# Fitting a nanobody to a putative quinol monooxygenase

How do you cover a patch of nonpolar side chains when charges of both signs sit around it? That is the problem posed by this site on a putative quinol monooxygenase from Alphaproteobacteria, where a binder has to span helices and the neighbouring strands. Everything said here about binding, structures and outcomes alike, comes from computation rather than measurement.

Target sequence: MFAVTVTFQVDPSQITPFKAAMRINAQSTLTQEEGCRQFDVCTTPERPSEVFLYEIYDNEAAFKSHMTTSHFEAFGQATKGMVISKDVKLFSEVQR

Starting nanobody: QVQLVESGGGSVQAGGSLRLSCAASGTLSDSDTLGWFRQAPGKEREGVAALSVGYGVSYYADSVKGRFTVSLDNAKNTVYLQMNSLKPEDTALYYCAASDNENLDITKLEYFEYWGQGTQVTVSA

Predicted structure:
Amino acid sequence: MFAVTVTFQVDPSQITPFKAAMRINAQSTLTQEEGCRQFDVCTTPERPSEVFLYEIYDNEAAFKSHMTTSHFEAFGQATKGMVISKDVKLFSEVQR
Amino acid sequence: QVQLVESGGGSVQAGGSLRLSCAASGTLSDSDTLGWFRQAPGKEREGVAALSVGYGVSYYADSVKGRFTVSLDNAKNTVYLQMNSLKPEDTALYYCAASDNENLDITKLEYFEYWGQGTQVTVSA
Repeated sequence: MFAVTVTFQVDPSQITPFKAAMRINAQSTLTQEEGCRQFDVCTTPERPSEVFLYEIYDNEAAFKSHMTTSHFEAFGQATKGMVISKDVKLFSEVQR
Repeated sequence: QVQLVESGGGSVQAGGSLRLSCAASGTLSDSDTLGWFRQAPGKEREGVAALSVGYGVSYYADSVKGRFTVSLDNAKNTVYLQMNSLKPEDTALYYCAASDNENLDITKLEYFEYWGQGTQVTVSA
């Protein structure tokens, strides 16, 4: 298994449309990609402009394939200019 | 705005190596994808490799996988294409390209907004 974590800091004025676009991306990924095992979108009221992703794929190749999808492109286009910063971490070992 | 300038092209014999460089002027974002494309005479431009700046992952065309390596030097704002085990079929004008989106689909030339002028690679049998 291959895990990906992403922490977004989003422009507060754009958090609502960002979360809407992210919901579509998460749903498309889970329904269209056999190689995606889990795609969680995490938020908390204490940090309303922060969005955390926890993603699990079959392997690194499945994650790279995710990055070639049309719904990943659509997410990028829909959210252009909304993200203040993004922190990405990749994990090649996942123990359940 | 990003301006891209390629260098490092030349003539080599089959089995040889070349390293292409692409200097980017302007600011690269963690949302950017950097790619290498090529166009042989009489053929359409095709994707060779791409690298996501934010994710730090690379994607390769099947025809070059295992022979070519894309890398980024963030300090110099320069992307490289190391080409090993070159074949006559690799002869082409090589372009550096950039997208302000993270998609790694090198079959979608329309995703790449910024293009260099190209550098020629010629591989003799």

Numbering is sequential along each chain, with no antibody scheme applied. At the start, the nanobody's CDR2 lays Y55 against target F63, M67, F72 and V88. In CDR3, N101 hydrogen-bonds to target E73, E102 pairs with target K86, and L104 makes a backbone-to-backbone hydrogen bond with target M67. Each step mutates the best nanobody so far, the incumbent, and is compared with it.

## The helical face

Step 1 is Y59D+Y111F, and the predicted call is worse. Binder Y59 rests on target T68, whereas the aspartate only grazes target K64. F111 still lies against target E73, as the tyrosine does, but binder N101 loses its bond to the E73 backbone and its contact with target G76. Lost packing is a plausible cost, though the two mutations can't be separated. The starting design stays.

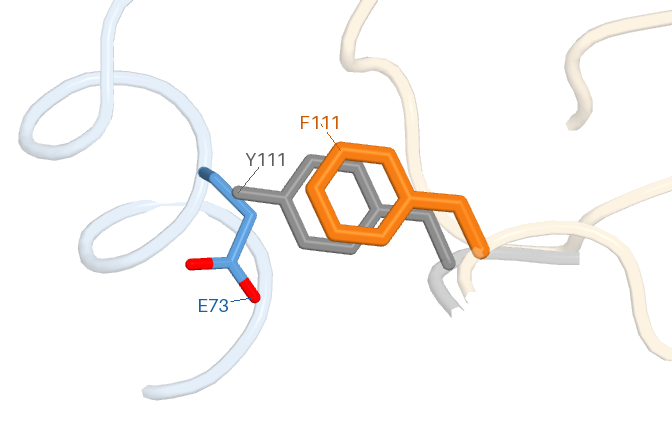
Binder Y111F beside target E73, with the old side chain gray, the new one orange and target residues blue. Each close-up shows one of several predicted models, with close polar atoms joined by dashes; the text follows the consensus of the predictions, so the two can differ.

In step 2, with S29G+N103S, predicted binding comes out stronger than for the incumbent. Position 29 has no lasting target contact either way. Binder N103 bonds to the backbone of target M67 and T69 and touches T68 and E73, while serine keeps only the E73 contact. The contacts don't explain the gain, although a smaller residue might let the loop settle more easily. Both mutations carry forward.

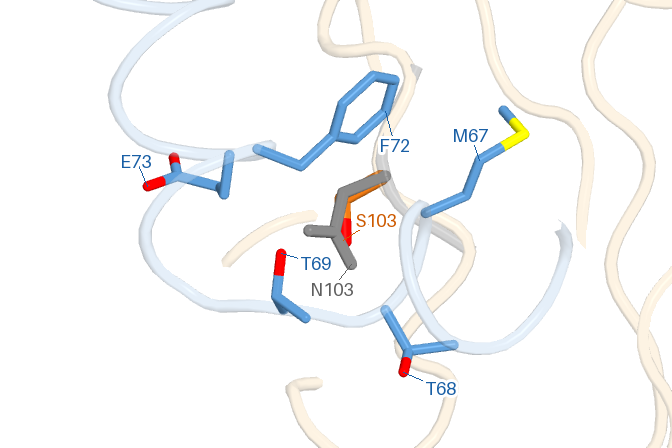
Binder N103S with target M67, T68, T69, F72 and E73.

## The lysines and the tip of CDR3

Step 3 is G54D+S58D, which, from what the model says, likely enhances binding. Binder G54 merely brushes target V88, but D54 lies against target K86 and forms a salt bridge. D58 keeps the serine's backbone bond to target K64 and adds a salt bridge to it. Matching carboxylates to lysines seems to outweigh what goes: binder V57's packing, and binder D100's salt bridge to target K80, which gives way to a backbone bond. This is the new incumbent.

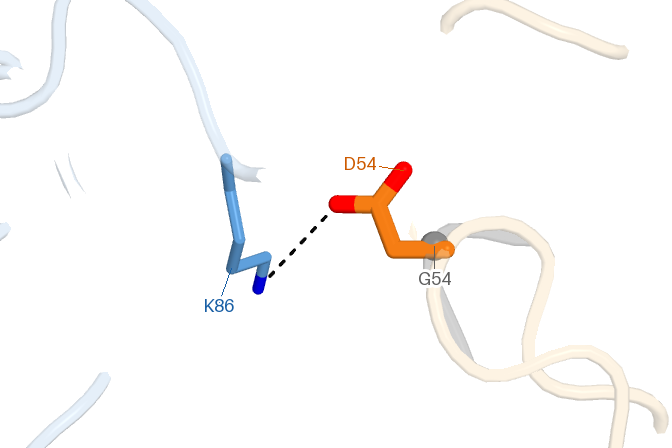
Binder G54D next to target K86.

In step 4, the model suggests that E102D+L104I enhances recognition of the target. The shorter D102 preserves both the contact with target F72 and the K86 salt bridge. I104 keeps the backbone bond to target M67 and extends its packing to K64 and T68. Elsewhere, binder E113 pairs with target K80, and N101 trades its bond to the E73 side chain for one to the backbone. A snugger loop may be the reason, and both mutations are kept.

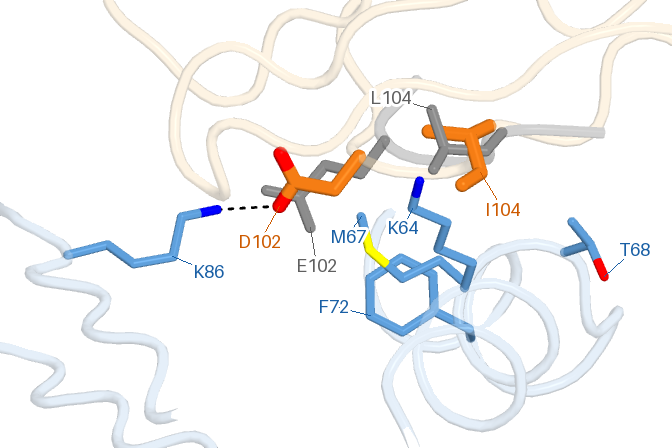
Binder L104I and E102D with target K64, M67, T68, F72 and K86.

Step 5, N101K+Y111H, gives a predicted interface that is likely worse than the incumbent's. Binder N101 sits on target E73 and bonds to its backbone. Lysine might look like a natural partner for that glutamate, yet it only skims target Q77. H111 does add a hydrogen bond to E73, but binder S103 leaves E73, I104 leaves T68, and the E113 salt bridge goes, suggesting that CDR3 loosens. Neither mutation is kept.

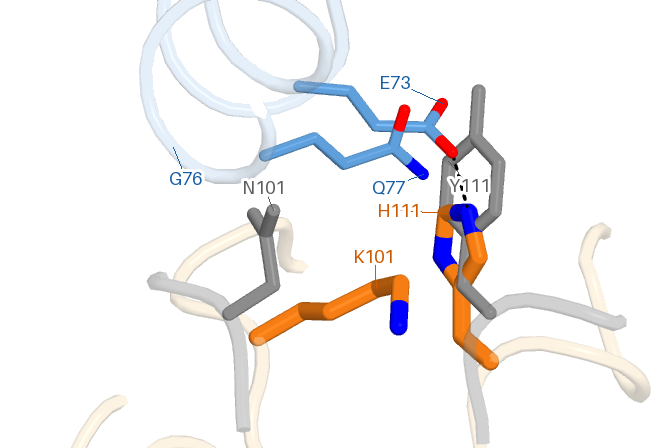
Binder N101K and Y111H with target E73, G76 and Q77.

## CDR2 and the nonpolar patch

Step 6 is Y55I+N101P, and the predicted call is far worse. Isoleucine still meets target F63, M67 and V88 and picks up L90, but it lacks the tyrosine's contact with F72. Proline rests against target E73, G76 and Q77, with no donor to replace the asparagine's hydrogen bond. Either loss could be costly, and the pair is dropped.

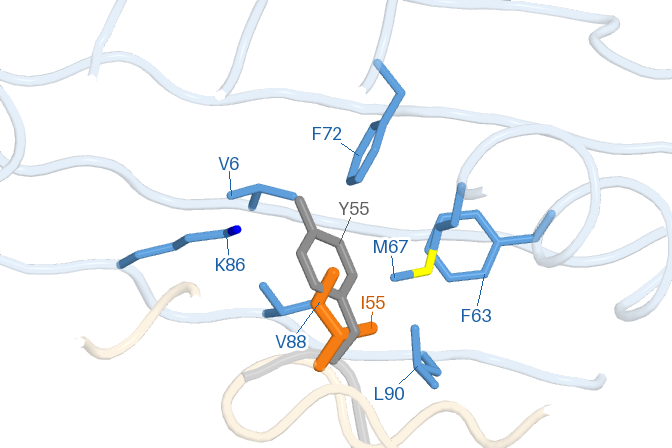
Binder Y55I among target V6, F63, M67, F72, K86, V88 and L90.

In step 7, with S52L+S103M, predicted binding is much weaker than the incumbent's. L52 presses on target M67, which serine hardly reaches, and M103 touches target E73 as its predecessor does. Binder Y59 and Y111 gain hydrogen bonds, but Y55 comes off target F72, D58 loses its K64 salt bridge and N101 its E73 backbone bond. The added bulk probably displaces better contacts, so both serines stay.

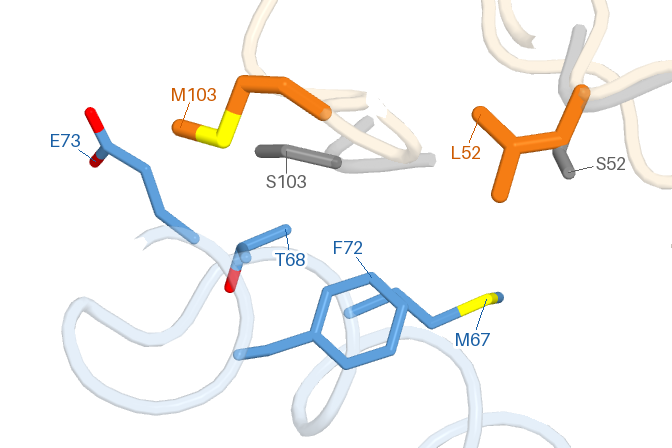
Binder S103M and S52L with target M67, T68, F72 and E73.

Step 8 is S31I+D54G, which, going by the model, likely has no effect on binding. Binder S31 in CDR1 hydrogen-bonds to target K86, while isoleucine makes no steady contact. Glycine at 54 gives up the K86 salt bridge and just grazes target V88. Both links look dispensable, perhaps because binder D102 still serves that lysine. This hints that S58D matters more in step 3, without isolating it. The incumbent stands.

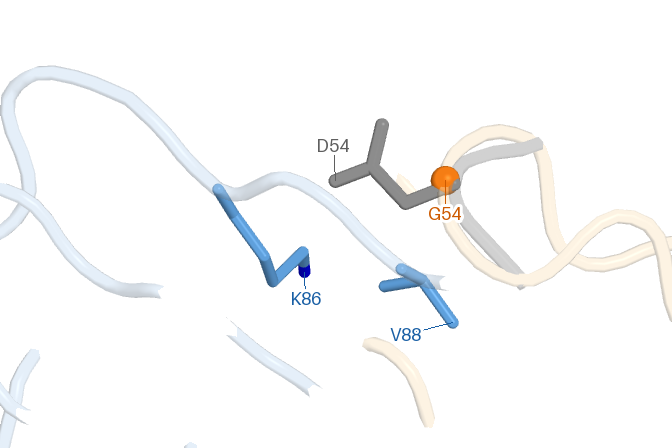
Binder D54G with target K86 and V88.

In step 9, the model suggests that Y55G+N101D severely hinders recognition. It can't place this variant reliably, so there are no new contacts to read. Chemically, glycine removes the ring covering the target's nonpolar patch, and aspartate puts a negative charge where the asparagine meets target E73. Both are plausible liabilities, and neither is kept.

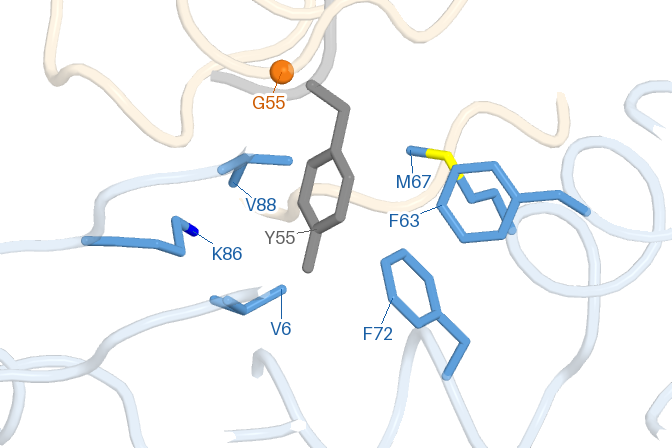
Binder Y55G, laid onto the earlier design's pose, with target V6, F63, M67, F72, K86 and V88.

Step 10, D54W+D105F, yields an interface predicted to be worse than the incumbent's. W54 leans on target K86 without the salt bridge, and F105 touches target T68 just as the aspartate does. Since step 8 tolerates losing that bridge, the likelier costs are bulk at 54 or the swap at 105. The rings find no new partners, and the aspartates stay.

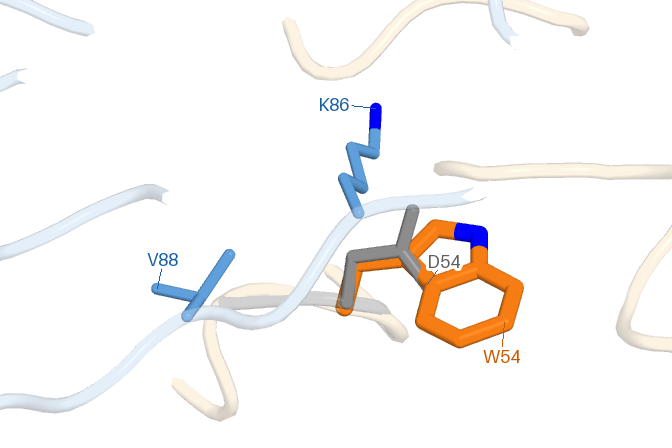
Binder D54W with target K86 and V88.

Step 11 is S52P+Y55K, and the predicted call is far worse. Proline makes fuller contact with target M67 than serine does. K55 retains M67 and V88 but abandons both target phenylalanines, F63 and F72, and brings a positive charge close to target K86. Binder E113 also loses K80. Poorer coverage plus repulsion is a reasonable reading, though proline may distort CDR2 too. The pair is discarded.

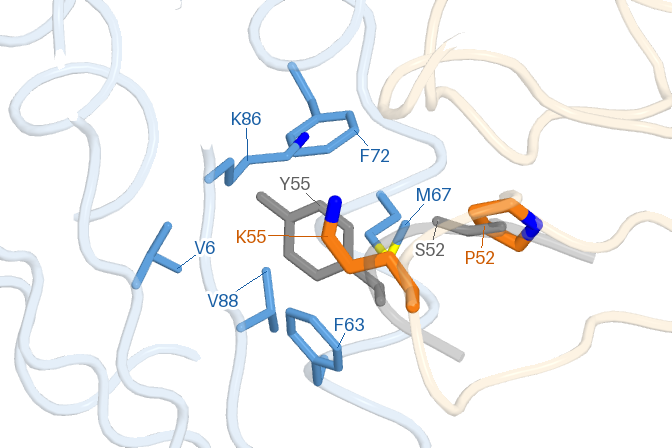
Binder Y55K and S52P with target V6, F63, M67, F72, K86 and V88.

## CDR3 along the helices

In step 12, with D102W+I104Q, modelled binding comes out far weaker than the incumbent's. Tryptophan spreads over target F8, F72, F75, G76, V83 and K86, at the price of the aspartate's salt bridge, and binder Y55 loses F72. Q104 holds target M67 but lets go of K64 and T68. A wider footprint apparently can't repay those losses, so the incumbent remains.

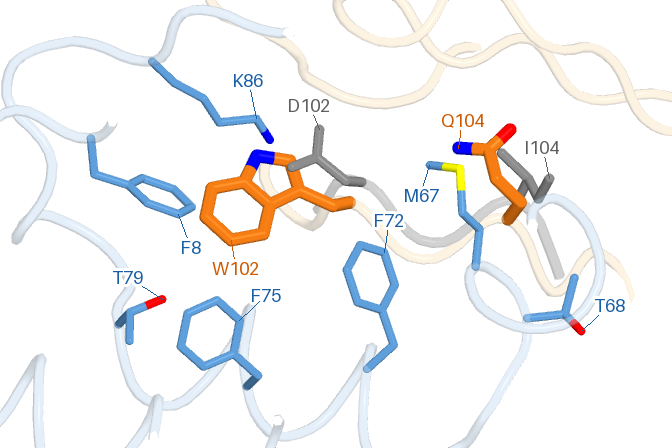
Binder D102W and I104Q with target F8, M67, T68, F72, F75, T79 and K86.

Step 13 is Y55M+S103W, which the model says likely diminishes binding sharply. No trustworthy complex emerges. Flexible methionine may be a poor substitute for a flat ring on the target's phenylalanines, and tryptophan may not fit where the serine meets target E73. Both ideas are guesses, and neither mutation carries forward.

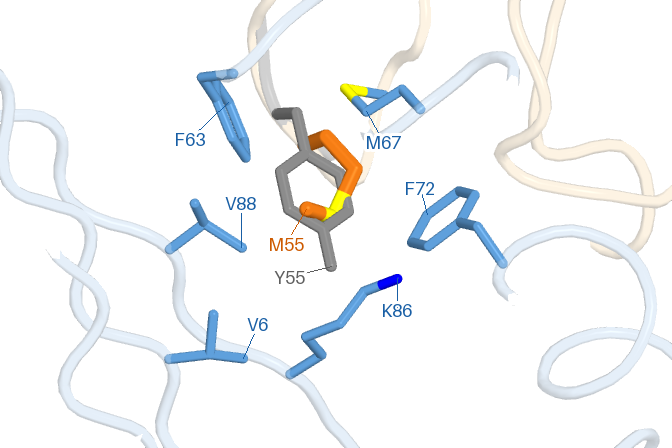
Binder Y55M with target V6, F63, M67, F72, K86 and V88.

In step 14, the model suggests that S31T+I104L leaves recognition about unchanged. Threonine drops the serine's hydrogen bond to target K86. Leucine keeps the packing and backbone bond with target M67, without isoleucine's reach to K64 and T68. Those extra contacts therefore seem optional, which cautions against crediting step 4 to L104I alone. The incumbent is retained.

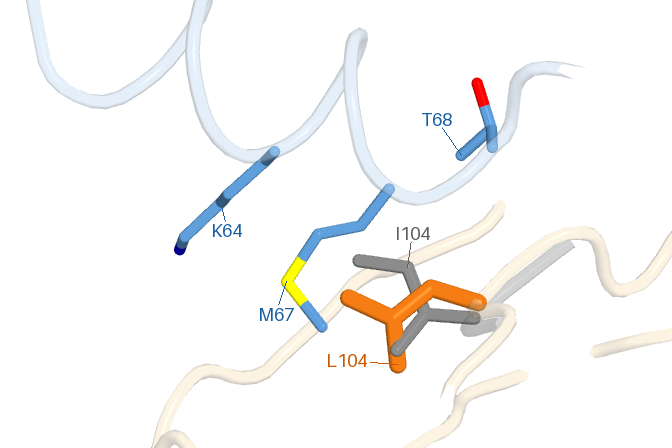
Binder I104L with target K64, M67 and T68.

Step 15, D58E+N101H, has a predicted interface likely poorer than the incumbent's. E58 keeps its backbone bond to target K64 but no longer forms the salt bridge, despite carrying the same charge. H101 bonds to the side chain of target E73 instead of its backbone, and binder S103, I104 and E113 shed the same contacts as in step 5. Side-chain length and shape seem to matter, and the pair is dropped.

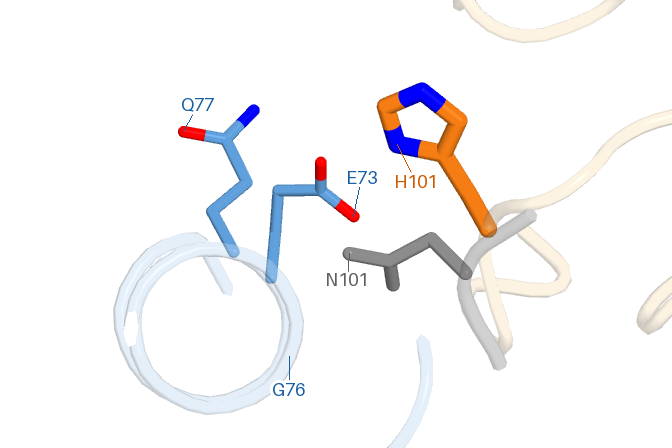
Binder N101H with target E73, G76 and Q77.

Step 16 is S103T+I104F, and the predicted call is worse. Threonine only brushes target M67, F72 and E73, where serine sits firmly on E73. F104 reproduces the isoleucine's contacts, while binder V57 slips off M67 and N101 gains contacts with target E73 and G76. Mild crowding is possible, but the contacts give no clear cause. Neither mutation is kept.

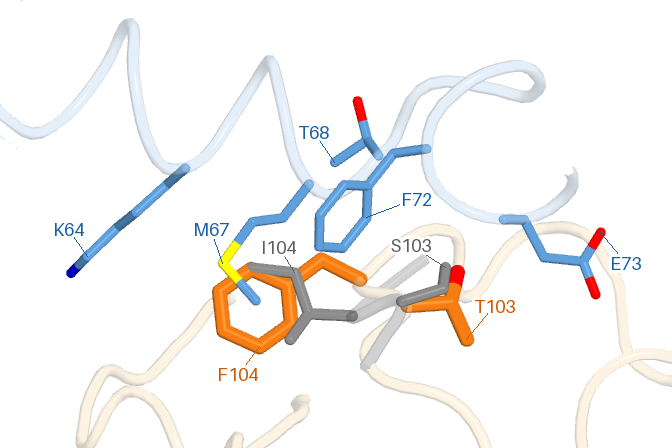
Binder I104F and S103T with target K64, M67, T68, F72 and E73.

In step 17, with S103E+I104Y, expected binding falls far below the incumbent's. Replacing the neutral serine puts a carboxylate near that of target E73. Y104 touches target M67 and F72 but loses K64, T68 and the backbone bond to M67, and binder N101 leaves E73 altogether. Repulsion and bulk together probably unseat the loop, and the incumbent holds.

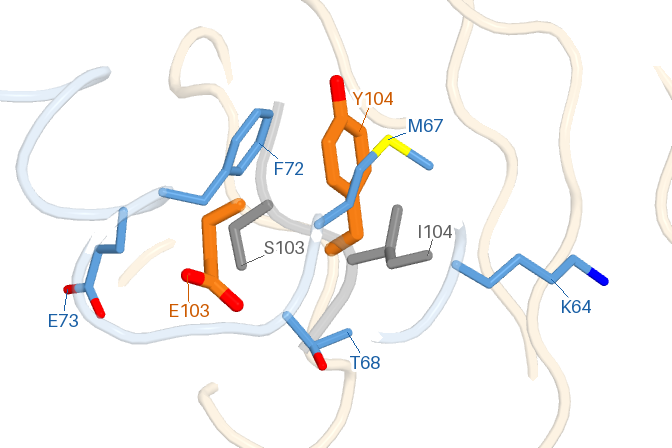
Binder I104Y and S103E with target K64, M67, T68, F72 and E73.

Step 18 is I104V+Y111W, which, according to the model, likely weakens binding. Valine keeps target M67 and its backbone bond but misses K64 and T68, while W111 lies on target E73 like the tyrosine. Leucine gives up the same contacts in step 14 without a penalty, so suspicion falls on valine's smaller volume or on the tryptophan. Both are set aside.

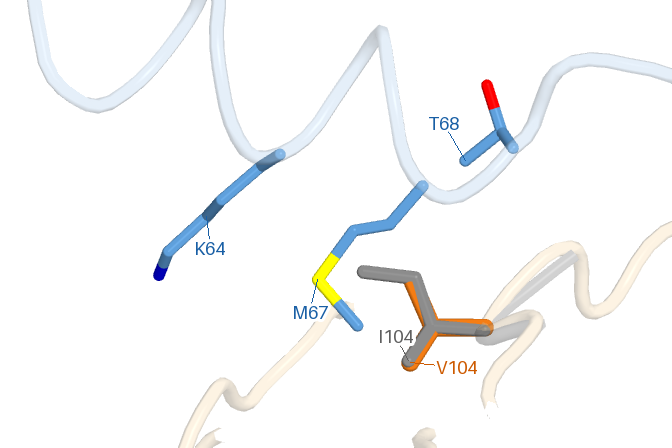
Binder I104V with target K64, M67 and T68.

In step 19, the model suggests that N101Y+Y111W hinders recognition. Y101 leaves target E73 for G76, Q77 and K80, hydrogen-bonding to the lysine, and W111 adds Q77 to its E73 contact. Binder K108 pairs with E73 and S103 bonds to it, but binder D105 comes close to that like charge, and Y55 loses target F72. The rearrangement seems to cost more than it gains, and it isn't adopted.

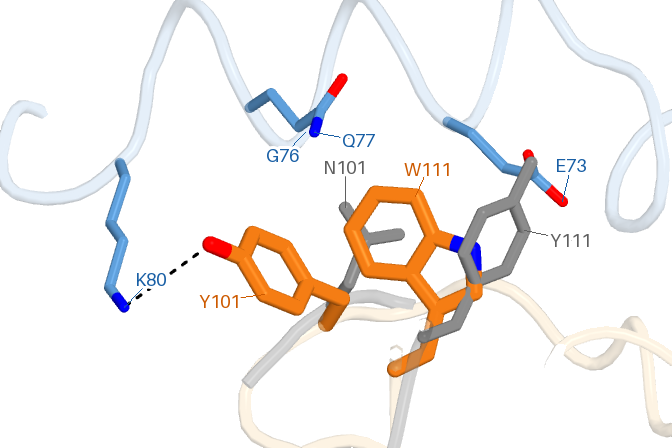
Binder N101Y and Y111W with target E73, G76, Q77 and K80.

## The whole interface

The best design is the one from step 4, carrying S29G+G54D+S58D+E102D+N103S+L104I. It is predicted to bind far better than the start, with a confidently modelled interface.

Final nanobody: QVQLVESGGGSVQAGGSLRLSCAASGTLGDSDTLGWFRQAPGKEREGVAALSVDYGVDYYADSVKGRFTVSLDNAKNTVYLQMNSLKPEDTALYYCAASDNDSIDITKLEYFEYWGQGTQVTVSA

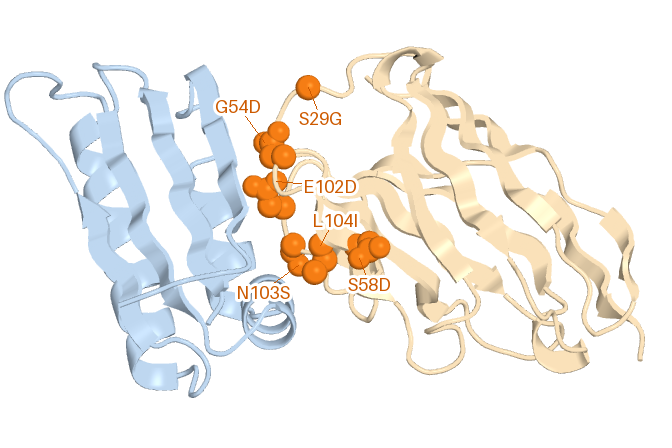
The final complex, with the target pale blue, the binder pale orange and side chains that differ from the start as orange spheres.

So what does this target want? Mutations come in pairs throughout, so preferences at single positions are inferences. The predictions favor tyrosine at binder position 55, covering target F63, M67, F72 and V88, and asparagine at 101, bonded to the E73 backbone. Every variant that replaces either fares worse. At 104 they favor isoleucine or leucine, with the backbone bond to target M67 intact.

Around that core, they favor short acids facing the target's lysines: D58 for K64 and D102 for K86. Binder E113 also pairs with target K80, while the links from S31 and D54 to K86 look optional. Small serines suit positions 52 and 103, and tyrosines suit 59 and 111, against target T68 and E73.

The predictions discourage negative charge beside target E73, positive charge beside target K86, and large side chains added just to touch more surface, especially when binder Y55 loses its hold on target F72.